# Side-chain changes in a minibinder for a fungal F-box protein

The target is an F-box domain-containing protein from Agaricales, possibly a single domain of it.

Target sequence: MESSWHLPDEIIKEILTPALQVPDEIFSDTGSVSPFATYDESTSALLVVCKSWLRVSTPLLYNVVVLRSKAQAQALARSLCGNKLLGTFIKKLRLEGSFGPSIEKIVNLAPNITDLCLTLNIWSSDSVSGIRRAFPKMNPRRLVICDSNQRHSDNNPGRELCDALLLWIRTWNQESLIGGLAHRAES

Starting binder, 63 residues: DEREIILKSRGSKKSRNSKRNRLFRSLVRKTIEELRSSNVELPVYEDSNPNLETVRLIVRKIR

Modelled complex:
Amino acid sequence: MESSWHLPDEIIKEILTPALQVPDEIFSDTGSVSPFATYDESTSALLVVCKSWLRVSTPLLYNVVVLRSKAQAQALARSLCGNKLLGTFIKKLRLEGSFGPSIEKIVNLAPNITDLCLTLNIWSSDSVSGIRRAFPKMNPRRLVICDSNQRHSDNNPGRELCDALLLWIRTWNQESLIGGLAHRAES
Amino acid sequence: DEREIILKSRGSKKSRNSKRNRLFRSLVRKTIEELRSSNVELPVYEDSNPNLETVRLIVRKIR
């Protein structure tokens, strides 16, 4: 209880990491029911305990970002605009929908994304233009594409997403070749 | 530099709902085609579980 107020940052990090870290199996889950549907906001309560816990936990909290609604995407975009350091902590991004123009804003402010998880569970009323514009701004090492095969039908937004992905994969692969040349020049 | 693409579906390889699986299977095929036209080594791994369809692509530069 009271002992946490005087612990070194490394010990605080070891305490918080199991509570805040998202396992890769959960990050890349393809289940019809999202493992994040019941995710509690109790981690926010941990962040108000003291400044040292806030300092240590903030990078851990933002390391894996899961967006399940347009409202969540909008709220995140506002937070990243208000504090640009937060976006640098984002390494893994999971999108459980298409979520409009906020996705491009988020990606603009998150230059360190290494893992992207997308869903093909796109409704006919959705727009994928935001995520399509976000693709060229990312250079992940790992791309996960999930098809939950729910009531999703073959629809125009879903086909548009797939077309955009294929186009991006083409240029993304070419950028990897350029990056390889830069690495050799450094050595 | 090594990159990884994982395409995952709950749809069984034996699934009767071929319309829903059509988009996924088209994406898998076209992704492999796109990457094979490049000068890369492309190991492809498929899950043998009949209730899952997981395709893992490892994109490696050829030396």
């Amino acid at each position: 209880m009271e002992s946490s107020w005087h612990l070194p940052d490394e010990i605080i990090k070891e305490i918080l990491t199991p509570a805040l870290q998202v396992p890769d199996e959960i990050f890349s889950d393809t289940g019809s029911v999202s493992p994040f549907a019941t995710y509690d906001e109790s981690t926010s309560a941990l962040l108000v305990v003291c400044k040292s816990w806030l300092r240590v936990s903030t990078p851990l909290l933002y390391n894996v970002v899961v967006l399940r609604s347009k409202a969540q995407a909008q709220a995140l975009a506002r937070s990243l605009c208000g504090n640009k350091l937060l976006g640098t902590f984002i390494k893994k991004l999971r999108l459980e929908g298409s979520f409009g123009p906020s996705i491009e804003k988020i990606v603009n402010l998150a230059p360190n994304i290494t893992d992207l998880c997308l869903t093909l569970n796109i409704w006919s009323s959705d727009s994928v233009s935001g995520i399509r514009r976000a693709f060229p701004k990312m250079n992940p090492r790992r791309l996960v594409i999930c098809d939950s095969n729910q009531r999703h039908s073959d629809n125009n937004p879903g086909r548009e997403l797939c077309d955009a992905l294929l186009l991006w994969i083409r240029t993304w692969n070419q950028e990897s070749l350029i990056g390889g040349l830069a690495h050799r020049a450094e050595s | 530099d090594e990159r990884e693409i994982i395409l995952k579906s709950r749809g069984s390889k034996k699934s009767r709902n071929s319309k829903r699986n059509r988009l996924f299977r088209s994406l898998v095929r076209k992704t492999i085609e796109e990457l094979r036209s490049s000068n890369v080594e492309l190991p492809v791994y498929e899950d043998s579980n009949p209730n899952l369809e997981t395709v893992r692509l490892i994109v490696r530069k050829i030396r």

The binder's first strand pairs with the target's backbone from R141 to D147. Its first helix lays L23, L27 and L35 against the target, chiefly along the helix from R159 to R170. All structures and binding effects here come from computation, not measurement.

Substitutions are always in the binder. Each round is compared with the baseline, the best design so far.

## Round 1: K8R and T31E

What is the binding outcome of K8R with T31E?

Result: A large predicted reduction.

Binder strand residue K8 hydrogen-bonds to the target's S28 backbone and rests on T30, while helix residue T31 grazes the target's L166 and I169. The variant has no reliable pose. A charge beside those hydrophobic residues may be costly, but the bulkier arginine could also be responsible.

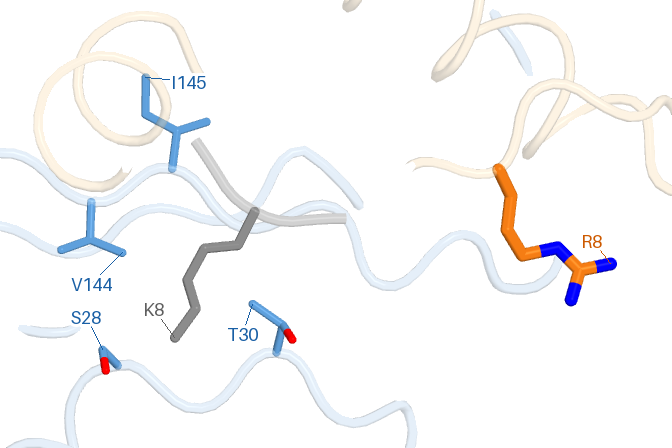
K8R overlaid on the earlier pose near target S28, T30, V144 and I145, with the old side chain gray, the new one orange and target residues blue. Throughout, dashed lines are the polar contacts of just the one model drawn; only those that persist from model to model count as bonds in the text.

## Round 2: I6A and L23K

Could you say whether I6A with L23K favors binding?

Result: No, it is predicted to be strongly unfavorable.

The binder's I6 packs against target V144, and its L23 against G158, R159 and C162. The variant cannot be placed with confidence. Shrinking one hydrophobic side chain and charging another plausibly weakens both strand and helix contacts.

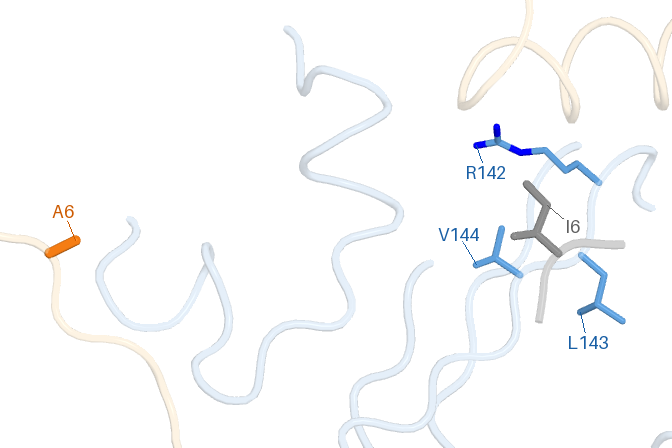
I6A overlaid on the earlier pose beside target R142, L143 and V144.

## Round 3: I6Y and N21G

Consider I6Y with N21G. Does the pair raise, lower or preserve binding?

Result: It sharply lowers predicted binding.

Y6 keeps the strand pairing and reaches target R142 as well as V144, while G21 loses faint contacts with target D147 and N149. These shifts hardly explain the drop. Glycine may destabilize the binder's helix, or the ring may fit poorly.

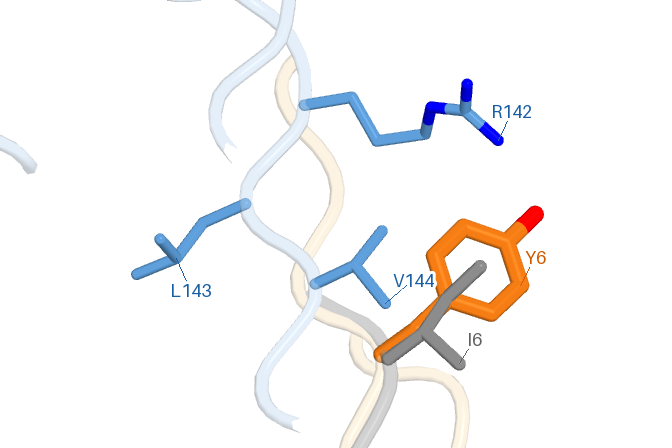
I6Y beside target R142, L143 and V144.

## Round 4: E2Q and E4Y

Does binding get worse or better with E2Q and E4Y?

Result: Much worse, the prediction says.

Binder loop residue E2 only brushes target R141, while E4 pairs with the target strand and lies against R142. No dependable pose emerges. Removing negative charge near these arginines may cost electrostatic attraction.

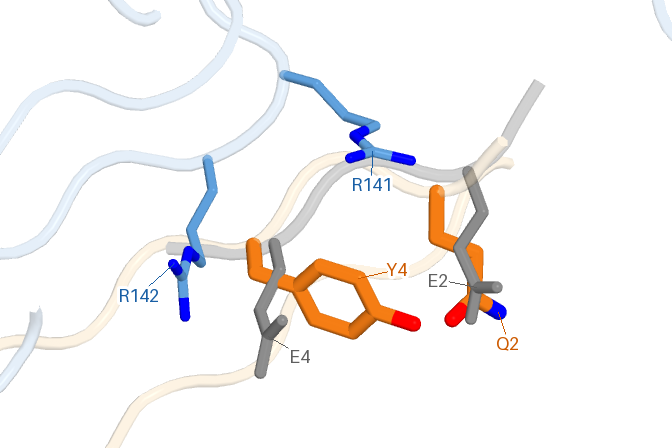
E4Y and E2Q near target R141 and R142.

## Round 5: E2K and E4D

True or false: E2K with E4D would cost the binder some binding.

Result: True, a large loss is predicted.

Again the pose is uncertain. Aspartate keeps the charge at position 4 but is shorter and less suited to strands, and lysine puts a positive charge near target R141. Neither this round nor the previous one separates the two positions.

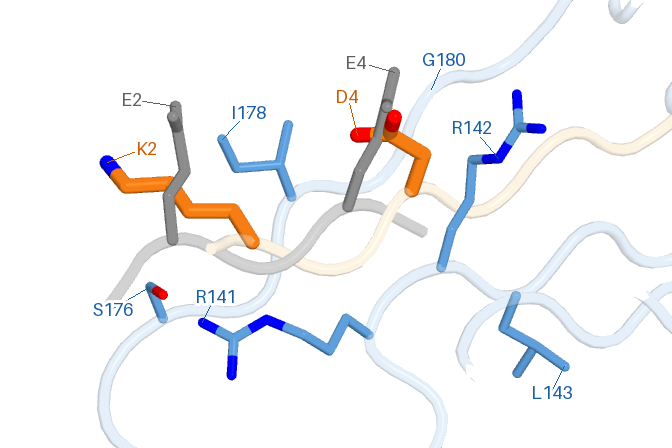
E4D and E2K with target R141, R142, L143, S176, I178 and G180.

## Round 6: K13P and E34I

Would the K13P and E34I variant bind better or worse than the baseline?

Result: Better, as modelled, and it becomes the baseline.

On the binder's helix, E34 forms a salt bridge with target R170. I34 gives that up but packs against L166, I169 and R170, suggesting that this patch suits a hydrophobic side chain. Loop position 13 has no lasting target contact either way, though proline might help by stiffening it.

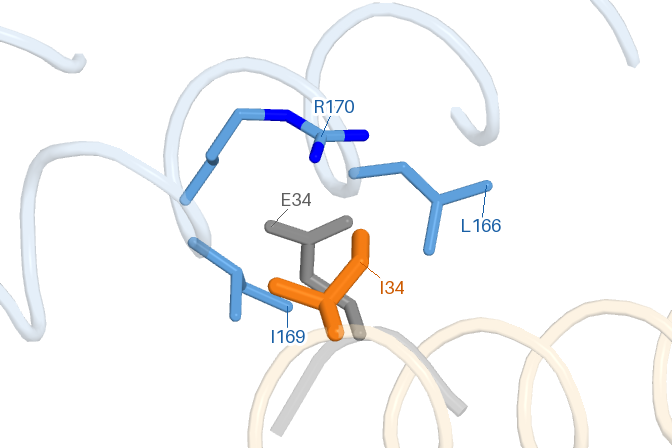
E34I against target L166, I169 and R170.

## Round 7: K8A and L23A

What happens to binding with K8A and L23A?

Result: A predicted reduction.

A8 keeps the strand pairing and its contact with target T30 but loses the hydrogen bonds to S28. A23 no longer reaches target R159 or C162, and the binder's L27 also loses L120, I145 and C162. The helix appears less firmly seated, although either substitution could contribute.

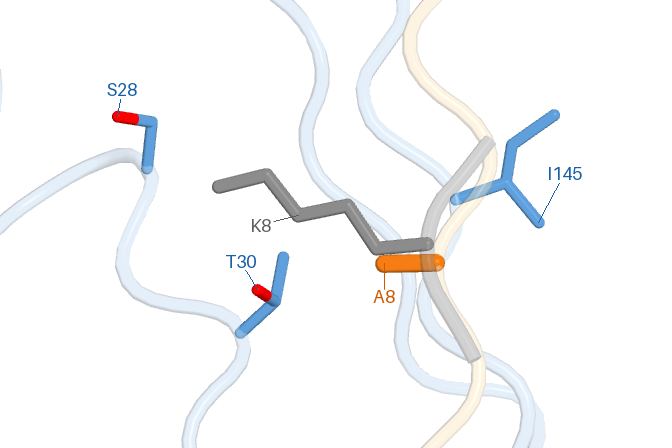
K8A near target S28, T30 and I145.

## Round 8: R10P and S15T

Is R10P with S15T a favorable change?

Result: No, predicted binding falls steeply.

The binder's R10 touches target G31 and pairs its backbone with D147. P10 loses that pairing, likely because proline lacks an amide hydrogen and fits strands badly. In the binder's loop, T15 also drops a faint contact with target N149.

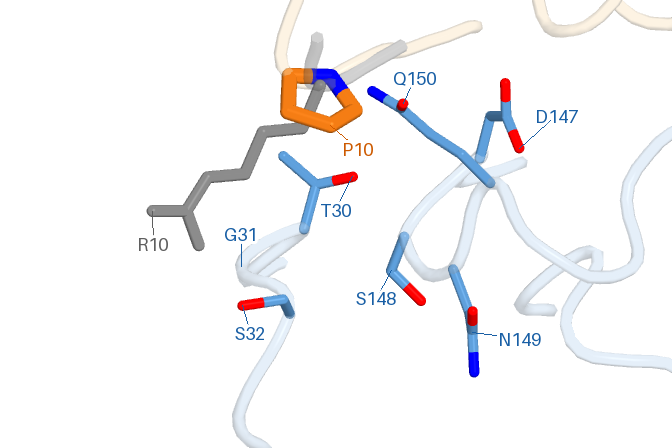
R10P with target T30 to S32 and D147 to Q150.

## Round 9: I6V and R10Y

Consider I6V with R10Y. Is binding raised, lowered or preserved?

Result: Preserved, by prediction, so the baseline stays.

V6 retains isoleucine's strand pairing and packing on target V144. Y10 keeps the backbone bond to target D147 and spreads across T30, G31 and S32. Alongside round 8, this suggests that the backbone at position 10 matters more than its charge.

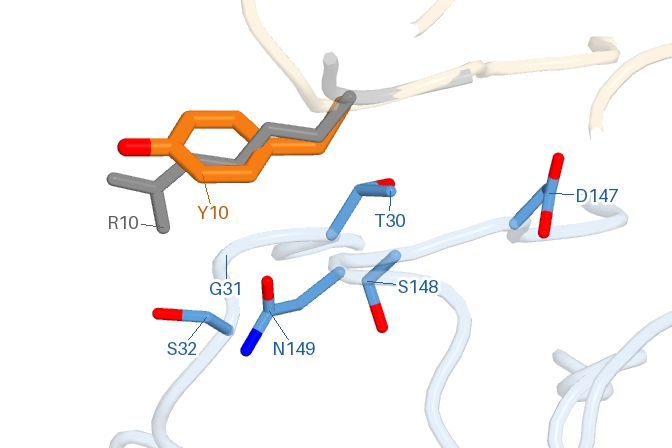
R10Y with target T30 to S32 and D147 to N149.

## Round 10: S15D and F24L

Can you tell me whether S15D with F24L makes binding worse or better?

Result: Far worse, in the computed outcome.

Binder helix residue F24 only skims target L120 and D147 in the baseline, whereas L24 packs against both. D15 loses serine's slight contact with target N149. The contacts leave the decline unexplained, though both variants that replace S15 fare badly.

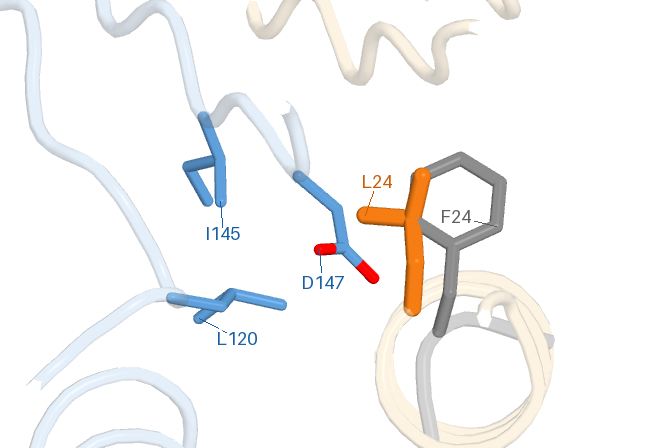
F24L beside target L120, I145 and D147.

## Round 11: L7I and R20Q

True or false: L7I with R20Q would weaken binding.

Result: True, binding is predicted to weaken.

Strand position 7 still packs on target I145. On the binder's helix, R20 hydrogen-bonds to target N149 and the Q150 backbone, while the shorter Q20 bonds to D147 instead. The binder's L23 loses R159, and its L27 loses L120 and C162, so the helix may have shifted unfavorably.

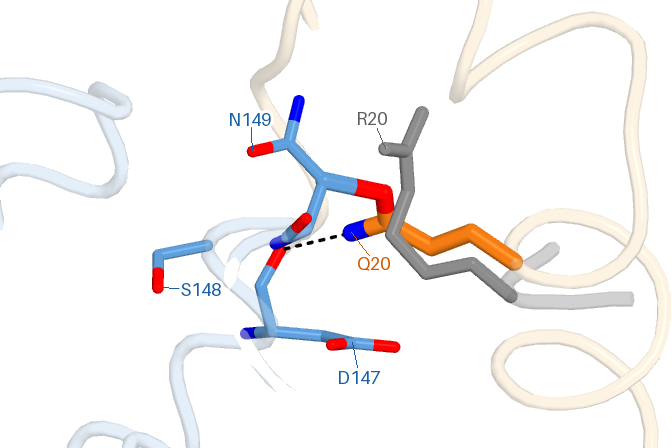
R20Q near target D147, S148 and N149, with the old binder overlaid on the new pose.

## Round 12: I6T and K61R

Would I6T with K61R bind better or worse than the baseline?

Result: Neither; predicted binding is about the same, and the baseline stays.

T6 keeps the strand pairing but stops packing on target V144. Binder loop residue K61 barely reaches target S176, whereas R61 hydrogen-bonds to it and to the Q174 backbone, possibly compensating. Isoleucine, valine and threonine all branch at the beta carbon, a strand-friendly shape that may be what position 6 needs.

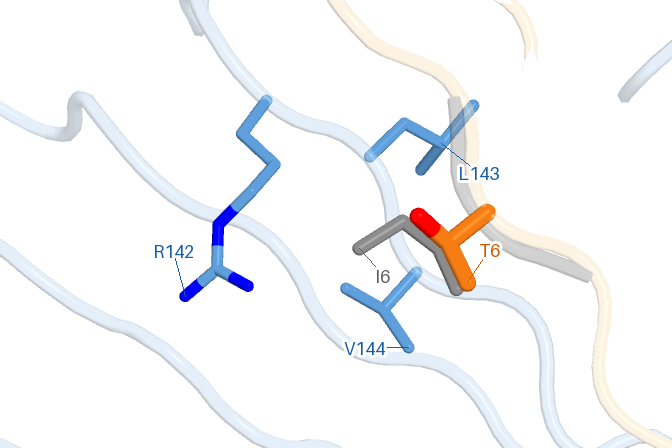
I6T beside target R142, L143 and V144.

## Round 13: K19P and S38K

What is the binding outcome of K19P with S38K?

Result: A predicted improvement, making this the baseline.

Binder loop residue S38 hydrogen-bonds to target N173. The longer K38 instead bonds to the backbone of R170 and W172 and packs on R170 and L177, plausibly capping the target helix with its positive charge. P19, early in the binder's helix, loses a faint contact with target D154. The binder's R3 and R20 also gain hydrogen bonds, so the benefit cannot be assigned to K38 alone.

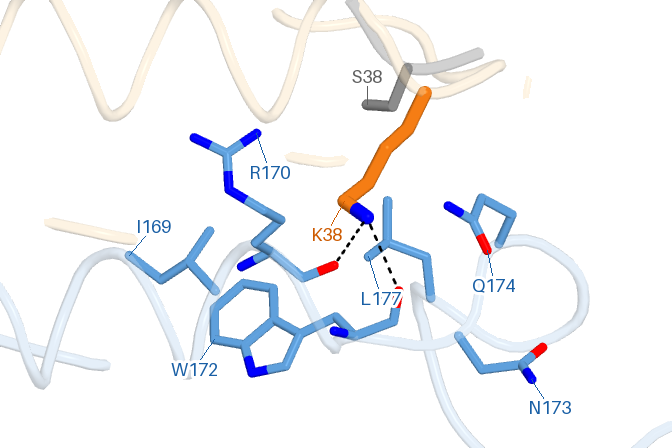
S38K with target I169, R170, W172, N173, Q174 and L177.

## Round 14: R3I and K61P

Could you say whether R3I with K61P is favorable?

Result: It is predicted to be neutral, and the baseline stays.

On the binder's strand, I3 gives up arginine's hydrogen bonds to target N139, P140 and L177, but keeps packing on R141 and W172 and adds packing on L177. P61 touches target L177 as well as I178. Nonpolar contact may offset the lost bonds.

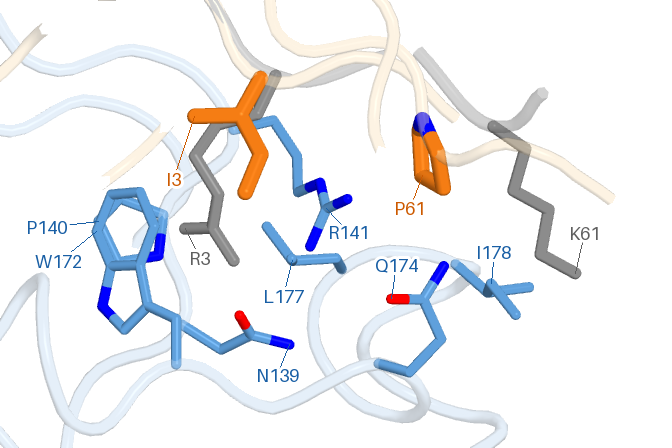
R3I and K61P with target N139 to R141, W172, Q174, L177 and I178.

## Round 15: R20E and V59I

Consider R20E with V59I. Does it raise, lower or preserve binding?

Result: It lowers predicted binding.

In this baseline, R20 hydrogen-bonds to the target's L120 backbone and lies against D147. E20 loses that bond and only grazes D147, Q150 and R151, perhaps repelled by the aspartate. On the binder's third strand, I59 makes less contact with target L177 than valine does. Both rounds replacing R20 fall short, hinting that its reach and charge are useful.

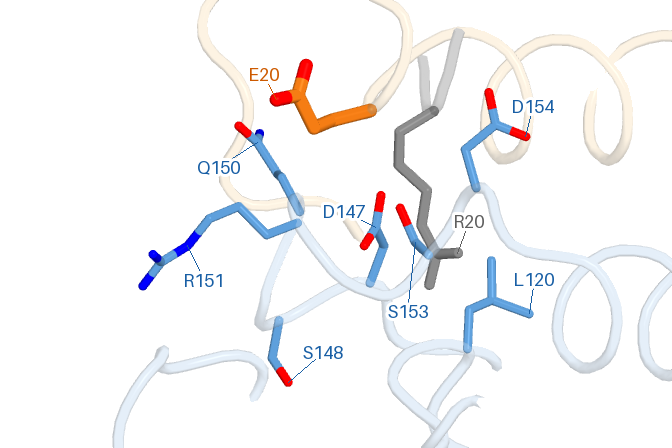
R20E with target L120, D147, S148, Q150, R151, S153 and D154.

## What this target wants from a binder

The best design comes from round 13 and carries K13P, E34I, K19P and S38K. It is predicted to bind better than the start, with a confidently modelled interface.

Final sequence: DEREIILKSRGSPKSRNSPRNRLFRSLVRKTIEILRSKNVELPVYEDSNPNLETVRLIVRKIR

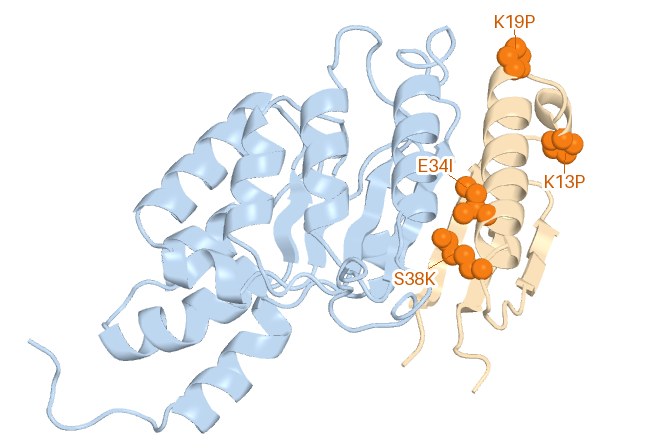
The final complex, with the target pale blue, the binder pale orange and side chains that differ from the start as orange spheres.

The predictions favor unbroken strand pairing through binder positions 4, 6, 8 and 10, with a beta-branched residue at 6 and lysine at 8 to reach target S28. Along the binder's helix, they favor hydrophobic side chains at 23, 27, 34 and 35, covering target C162, L166 and I169. Long, positive side chains appear to suit position 20, near target D147, and position 38, at the end of the target helix. Positions 3 and 61 seem more permissive, and position 10 accepts tyrosine.

Every round changes two residues, so individual roles remain inferences. With that caution, the predictions argue against proline at 10, a small or charged residue at 23, charge at 31, glycine at 21, and replacing R20, the E2 and E4 pair, or the S15 and F24 pair.